A binder for this site has to cover a surface where greasy and charged side chains sit side by side, gaining from the first without stranding the second away from water. The target is a ParB/Sulfiredoxin domain-containing protein from the Terrabacteria group, and the binder is an 84-residue miniprotein. All structures and binding outcomes here come from prediction, not experiment.

Target sequence: MAKTTKKKASTGNSLWKTEPEEHDYPAAYDYLTLMISEKQARAVVSQLRKAPISHRKAKDILRASSLQLLSSDNSHVAKDMRRVETGTLLSPVLLVRAGLDATRPLVVADGYHRICASHHLDENLDIPCRIADLPPR

Starting binder: DEVEELESPRSRMRAKRRGKIILAVVEVRGKEPLVIAVRRRRPRRYTVRFRHPKTGELIVLDVRNIPLEELLRELMRLVEELAE

This is the structural model for those sequences.
């Protein structure tokens, strides 16, 4: 017997929610305060909340951030892979550009393991993102 | 992880095996990619999960008496039909 869950998705994307979960923003804040002041982190998170959804490929995000592709056996990546297997939608990722300094990598403020999970499916799949800019130094 | 690729005039499927789970990305021309999860329960018996391409409803199927390759081809046709 087919099991159906009545939840109307507005995107047609079978992998991602249309917006980040509310708890993702405090998580991004906590991470950002390791790198910038609390005042600056609040401003960046405010930008993230207001930013439109854009799309980037997992391979491009990892390369721009200089992050390694974690194995699908990594416990957090595996948890995200299990979500994909059960049809549970993933939350879009939160990215922060480090400004005009071309030597500074893209910051993944939230969603590193989800990016890895998407890459394991197909490195060219689009990942919905909200993107903000770090303030100048 | 094994990679299988299937094609039809309207779509392409890439399927990767991860133990008892097969994850297939289906690209129907002009539509967003769709992920199908196929779990093998026993030989020729599968649980299939995917989101309906138009409504987003989670569809779960119990499929029996079909070899995996034939199942993947049928799923590709089903997704094409649902996406129209």

The binder lays a β-sheet against target helices bearing Met81, Glu85, His120 and Leu121. Each variant changes the working design, meaning the best binder so far.

The first substitution is p.Ile21Asn, in strand 3, where isoleucine rests against target Glu85. The model expects binding to fall. Asparagine still reaches Glu85, but probably covers the nonpolar stem of that side chain less well. Ile21 stays.

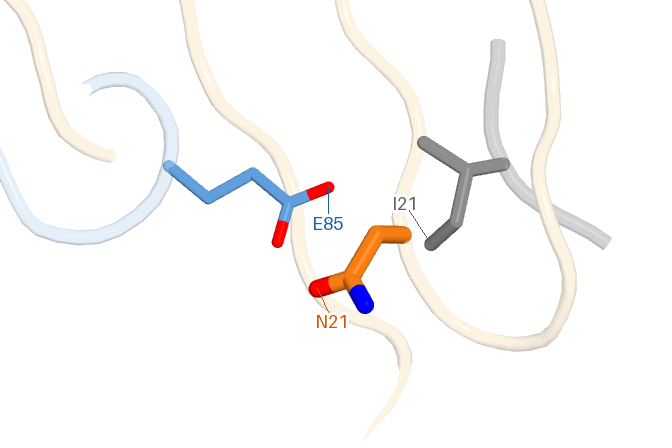
Binder p.Ile21Asn beside target Glu85, with the old side chain gray, the new one orange and target residues blue. Throughout, dashed lines are the polar contacts of just the one model drawn; the text goes by what most predictions agree on, which may be fewer bonds.

Next come p.Arg39Glu and p.Arg51Trp. Arg39, in strand 4, has no regular partner; Arg51, in strand 5, touches target Ser14 and Leu89 and hydrogen-bonds to the Gly87 backbone. After these, the binder is predicted to bind far more loosely. No reliable docking emerges. Added negative charge near target Glu85 or the loss of arginine's hydrogen bond could be responsible, and both substitutions are dropped.

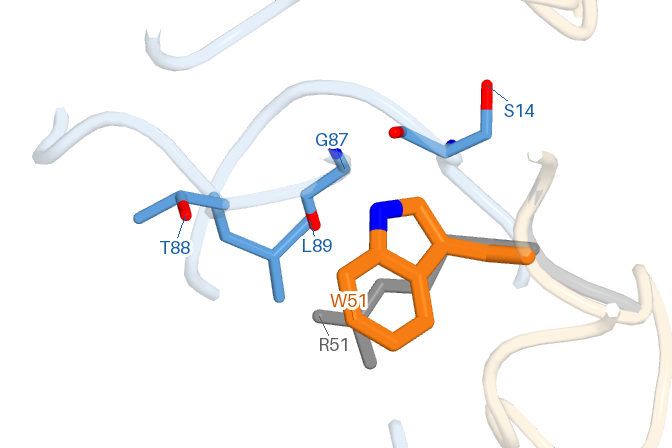
p.Arg51Trp overlaid on the earlier pose, with target Ser14, Gly87 and Leu89.

In strand 3, p.Ile21Leu and p.Leu23Tyr replace two residues lying on target Glu85, with Leu23 also touching target Leu121. Carrying both, the binder is predicted to attach more firmly. Leu21 keeps the same partner, while Tyr23 adds target Met81 and Val84 and hydrogen-bonds to the Met81 backbone. The ring's wider reach is a plausible reason, though this variant cannot separate the two substitutions. It becomes the working design.

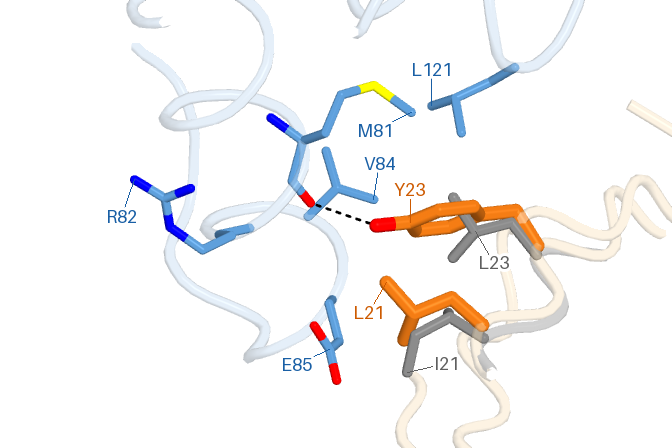
p.Leu23Tyr and p.Ile21Leu with target Met81, Val84, Glu85 and Leu121.

Another variant pairs p.Val35Trp with p.Arg51Phe. Val35, in strand 4, touches target Leu15 and Leu121, and Arg51 still meets target Gly87 and Leu89. The model expects binding to fall sharply. It cannot place the binder with any certainty. Tryptophan may be too bulky, or phenylalanine's inability to donate a hydrogen bond may matter. Neither is kept.

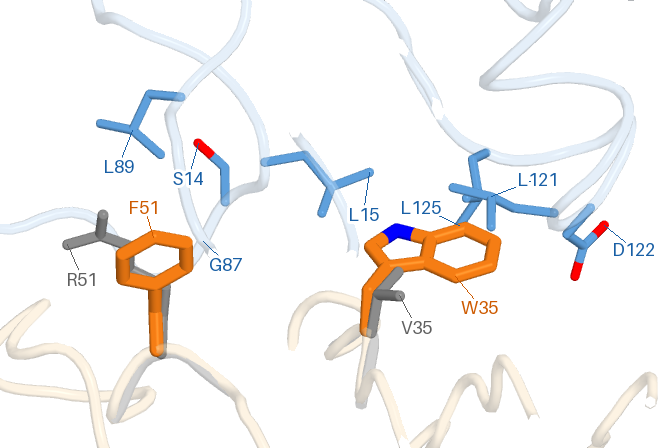
p.Arg51Phe and p.Val35Trp overlaid on the earlier pose, with target Leu15, Gly87, Leu89 and Leu121.

Then come p.Arg18Tyr and p.Leu34Val. Arg18, in strand 2, hydrogen-bonds to target Ser72 and forms a salt bridge with Asp73; Leu34, in strand 4, has no lasting contact. After these, the binder is predicted to bind tighter. Tyr18 lies against target Ser72 and Met81 and hydrogen-bonds to the His120 backbone, and binder Arg49 gains a salt bridge to target Glu85. Val34 stays clear, so the tyrosine seems the likelier contributor. Both carry forward.

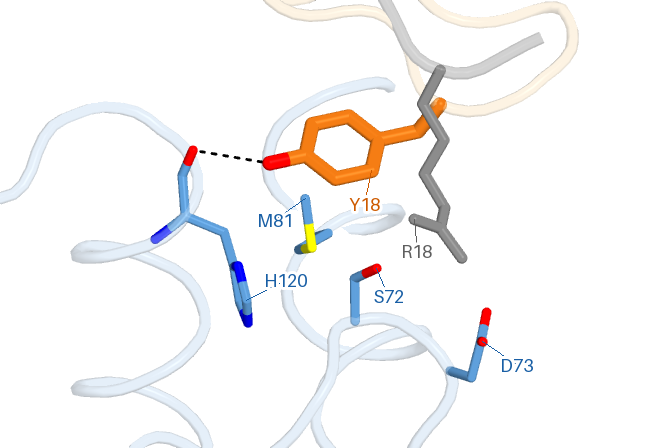
p.Arg18Tyr with target Ser72, Asp73, Met81 and His120.

With p.Leu21Val, the leucine resting on target Glu85 gets shorter. The binder is expected to attach more firmly. Valine keeps that contact, binder Arg39 now also lies against Glu85, and Tyr18 gains a further hydrogen bond to target His120. A compact, β-branched residue suits a strand and may let its neighbours settle closer. Val21 joins the working design.

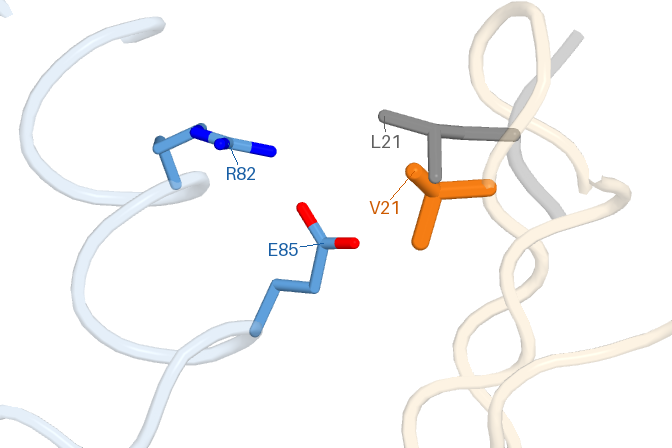
p.Leu21Val with target Arg82 and Glu85.

In strand 6, p.Val60Ile and p.Leu61Gly alter a residue that pairs backbones with target Thr5 and one that leans on target Thr4. The model expects binding to hold. Ile60 keeps the pairing and adds contact with target Lys7, while Gly61 only grazes the target. These side chains may simply contribute little. The working design is unchanged.

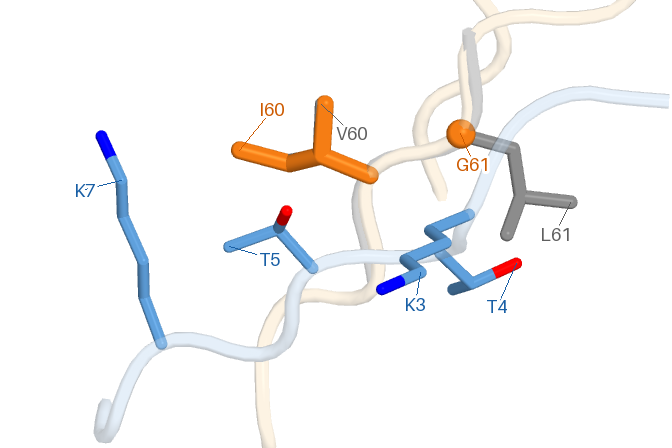
p.Val60Ile and p.Leu61Gly with target Lys3, Thr4, Thr5 and Lys7.

The substitution p.Tyr23Leu removes the ring spanning target Met81, Val84, Glu85 and Leu121. After it, the binder is predicted to bind much more loosely. Leucine retains three of those partners but loses Met81, backbone hydrogen bond included. This lone change shows that Tyr23 matters, probably because it both fills the patch and anchors its hydroxyl. Tyr23 stays.

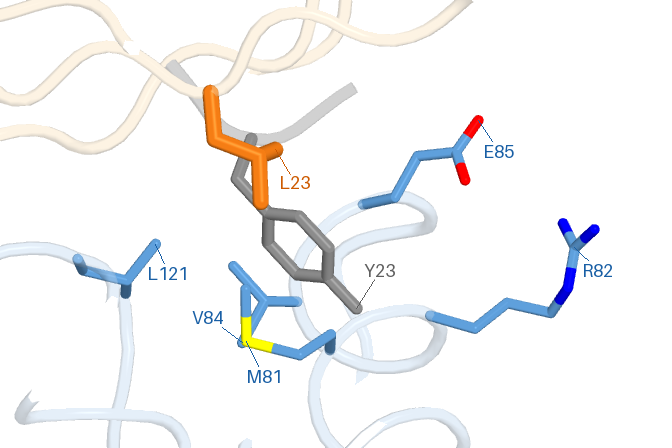
p.Tyr23Leu with target Met81, Val84, Glu85 and Leu121.

Next, p.Tyr23Arg replaces the same tyrosine, and p.Val35Met replaces the valine touching target Leu15. Carrying both, the binder is predicted to attach far less firmly. The model finds no convincing complex. A flexible, charged arginine probably imitates the ring poorly, although methionine may share the blame. Both are discarded.

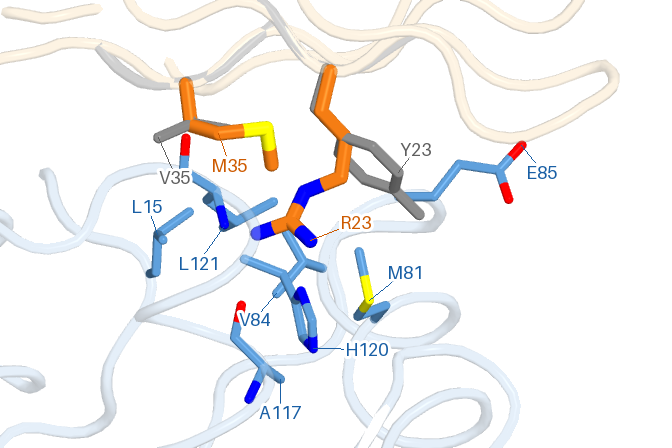
p.Tyr23Arg and p.Val35Met overlaid on the earlier pose, with target Leu15, Met81, Glu85 and Leu121.

Another variant combines p.Tyr18Ala and p.Leu58Gln. Tyr18 touches target Ser72, Met81 and His120; Leu58, in strand 6, pairs backbones with target Lys7 and touches Gly87. The model expects binding to fall steeply. The binder shifts: Ala18 hardly reaches the target, Gln58 hydrogen-bonds to the target's Thr86 backbone instead, and binder Lys16 loses its bond to target His120. Two anchors seem to loosen at once, and neither substitution is kept.

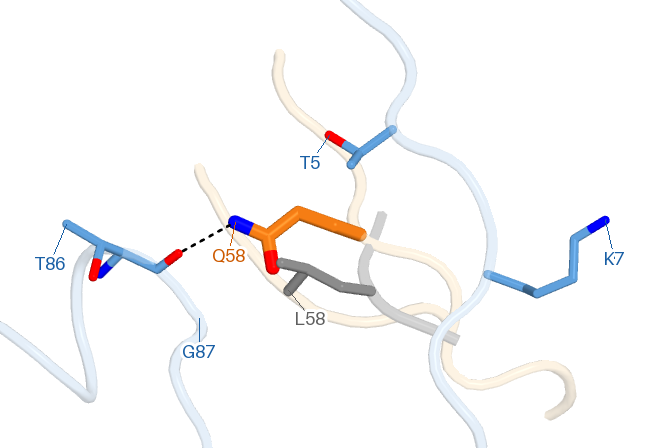
p.Leu58Gln with target Thr5, Lys7, Thr86 and Gly87.

With p.Tyr18Arg and p.His52Phe, the same ring is replaced along with a strand 5 histidine that has no regular partner. After these, the binder is expected to bind more loosely. Arg18 hydrogen-bonds to target Ser72 but misses Met81 and His120, and Phe52 makes no lasting contact. That suggests bonds to Ser72 cannot replace the ring's contacts. The working design stands.

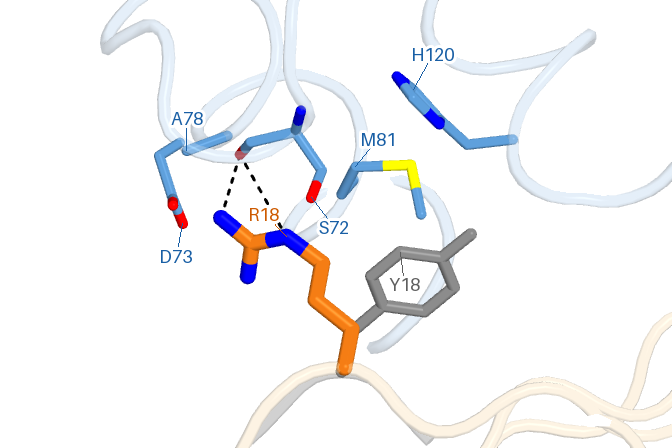
p.Tyr18Arg with target Ser72, Met81 and His120.

Back in strand 6 are p.Ile59Met and p.Arg64Asn. Ile59 only brushes target Thr5 and Lys6, and Arg64 has no stable contact. The binder is expected to attach with about equal firmness. Neither new side chain engages the target, so presumably little is at stake. Neither is adopted.

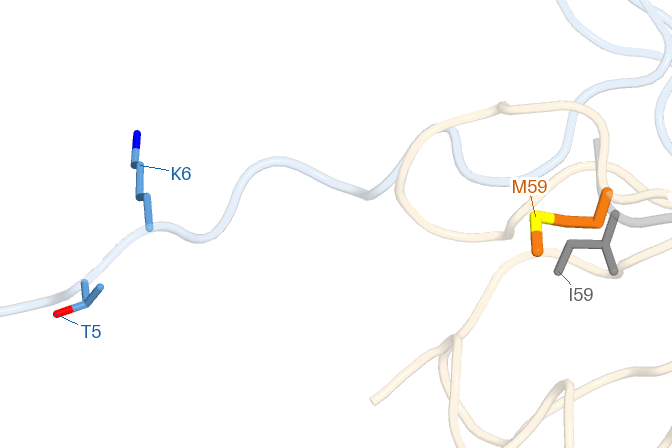
p.Ile59Met with target Thr5 and Lys6.

On its own, p.Arg64Lys swaps that unengaged arginine for another positive residue. The model expects binding to hold. Lysine just skims target Met1, consistent with a peripheral position. Arg64 stays.

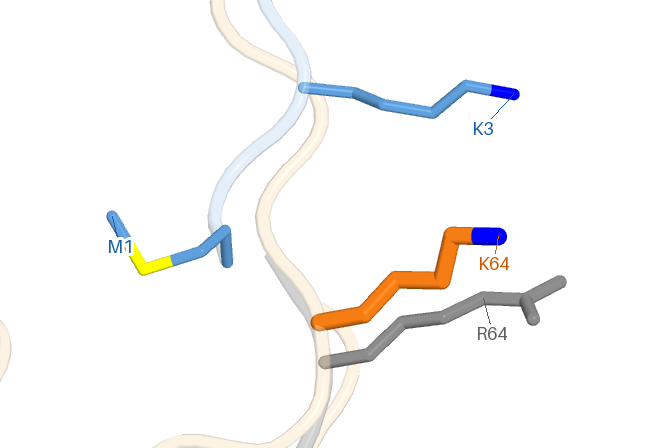
p.Arg64Lys with target Met1 and Lys3.

In strand 4, p.Ala37Lys replaces a methyl group sitting against target Glu85. After it, the binder is predicted to bind far more loosely. No dependable pose is found. Lysine beside glutamate looks attractive on paper, but there is probably no room for the long side chain. Ala37 stays.

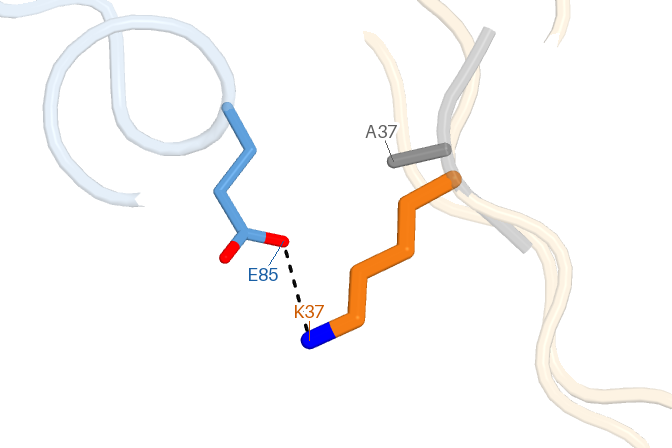
p.Ala37Lys with target Glu85.

Next, p.Tyr18Gly removes the ring contacting target Ser72, Met81 and His120, while p.Leu61Ile alters the leucine on target Thr4. The binder is predicted to attach less firmly. Gly18 loses those contacts, and Ile61 only skirts the target's N-terminus. Since position 61 tolerated glycine earlier, the missing ring is the likelier cause. Both are dropped.

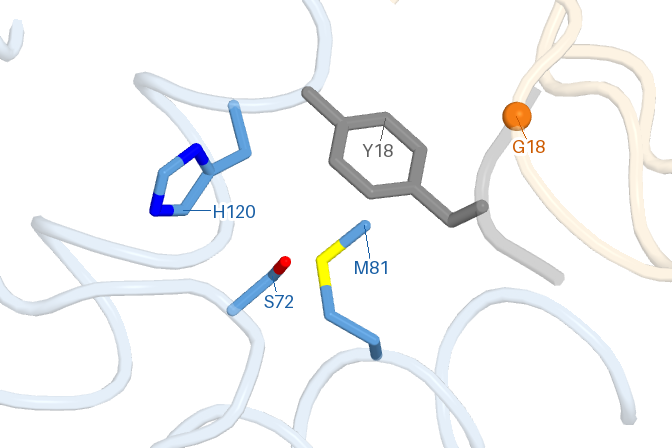
p.Tyr18Gly with target Ser72, Met81 and His120.

In strand 6, p.Glu57Ile replaces a glutamate lightly touching target Lys6 through Ala9, and p.Val60Thr replaces the valine paired with target Thr5. The model expects binding to hold. Both new residues make only glancing contact, and the Thr5 pairing disappears, as does binder Arg49's salt bridge. The contacts don't explain why this costs so little. Neither is adopted.

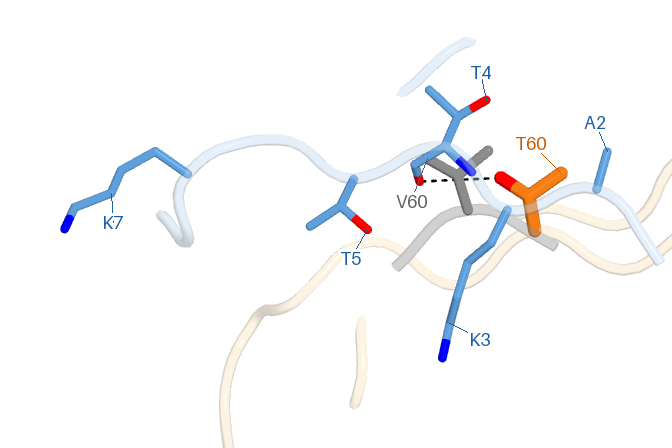
p.Val60Thr with target Lys3, Thr4 and Thr5.

The best design overall carries p.Arg18Tyr, p.Ile21Val, p.Leu23Tyr and p.Leu34Val. It is predicted to bind far better than the starting binder, with a confidently modelled interface.

Final binder: DEVEELESPRSRMRAKRYGKVIYAVVEVRGKEPVVIAVRRRRPRRYTVRFRHPKTGELIVLDVRNIPLEELLRELMRLVEELAE

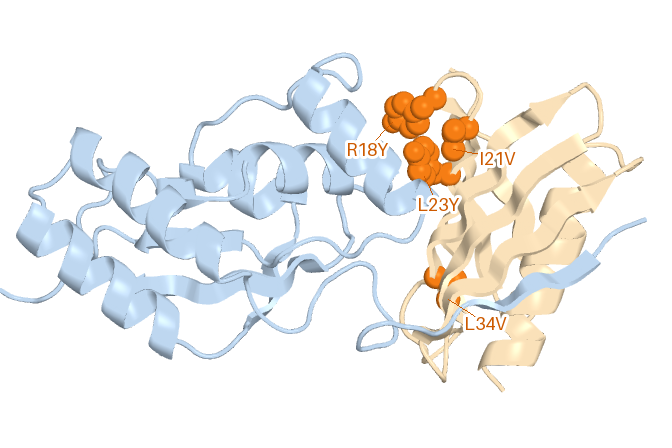
The final complex, with the target pale blue, the binder pale orange and side chains that differ from the start as orange spheres.

The predictions favor two binder tyrosines flanking target Met81, each combining ring packing with hydrogen bonding. Tyr23, the best supported, covers target Val84, Glu85 and Leu121, while Tyr18 reaches target Ser72 and His120. Against target Glu85, they favor small nonpolar side chains, Val21 and Ala37, with the binder's Arg39 and Arg49 supplying salt bridges. Binder strand 6 pairs with the target's N-terminal strand and tolerates several side-chain changes at 57, 59, 60, 61 and 64.

They argue against replacing either tyrosine, putting asparagine at 21 or putting lysine at 37. Enlarging Val35, making Arg51 aromatic, reversing the charge of Arg39 and making Leu58 polar also look risky, though each was tested only alongside another substitution.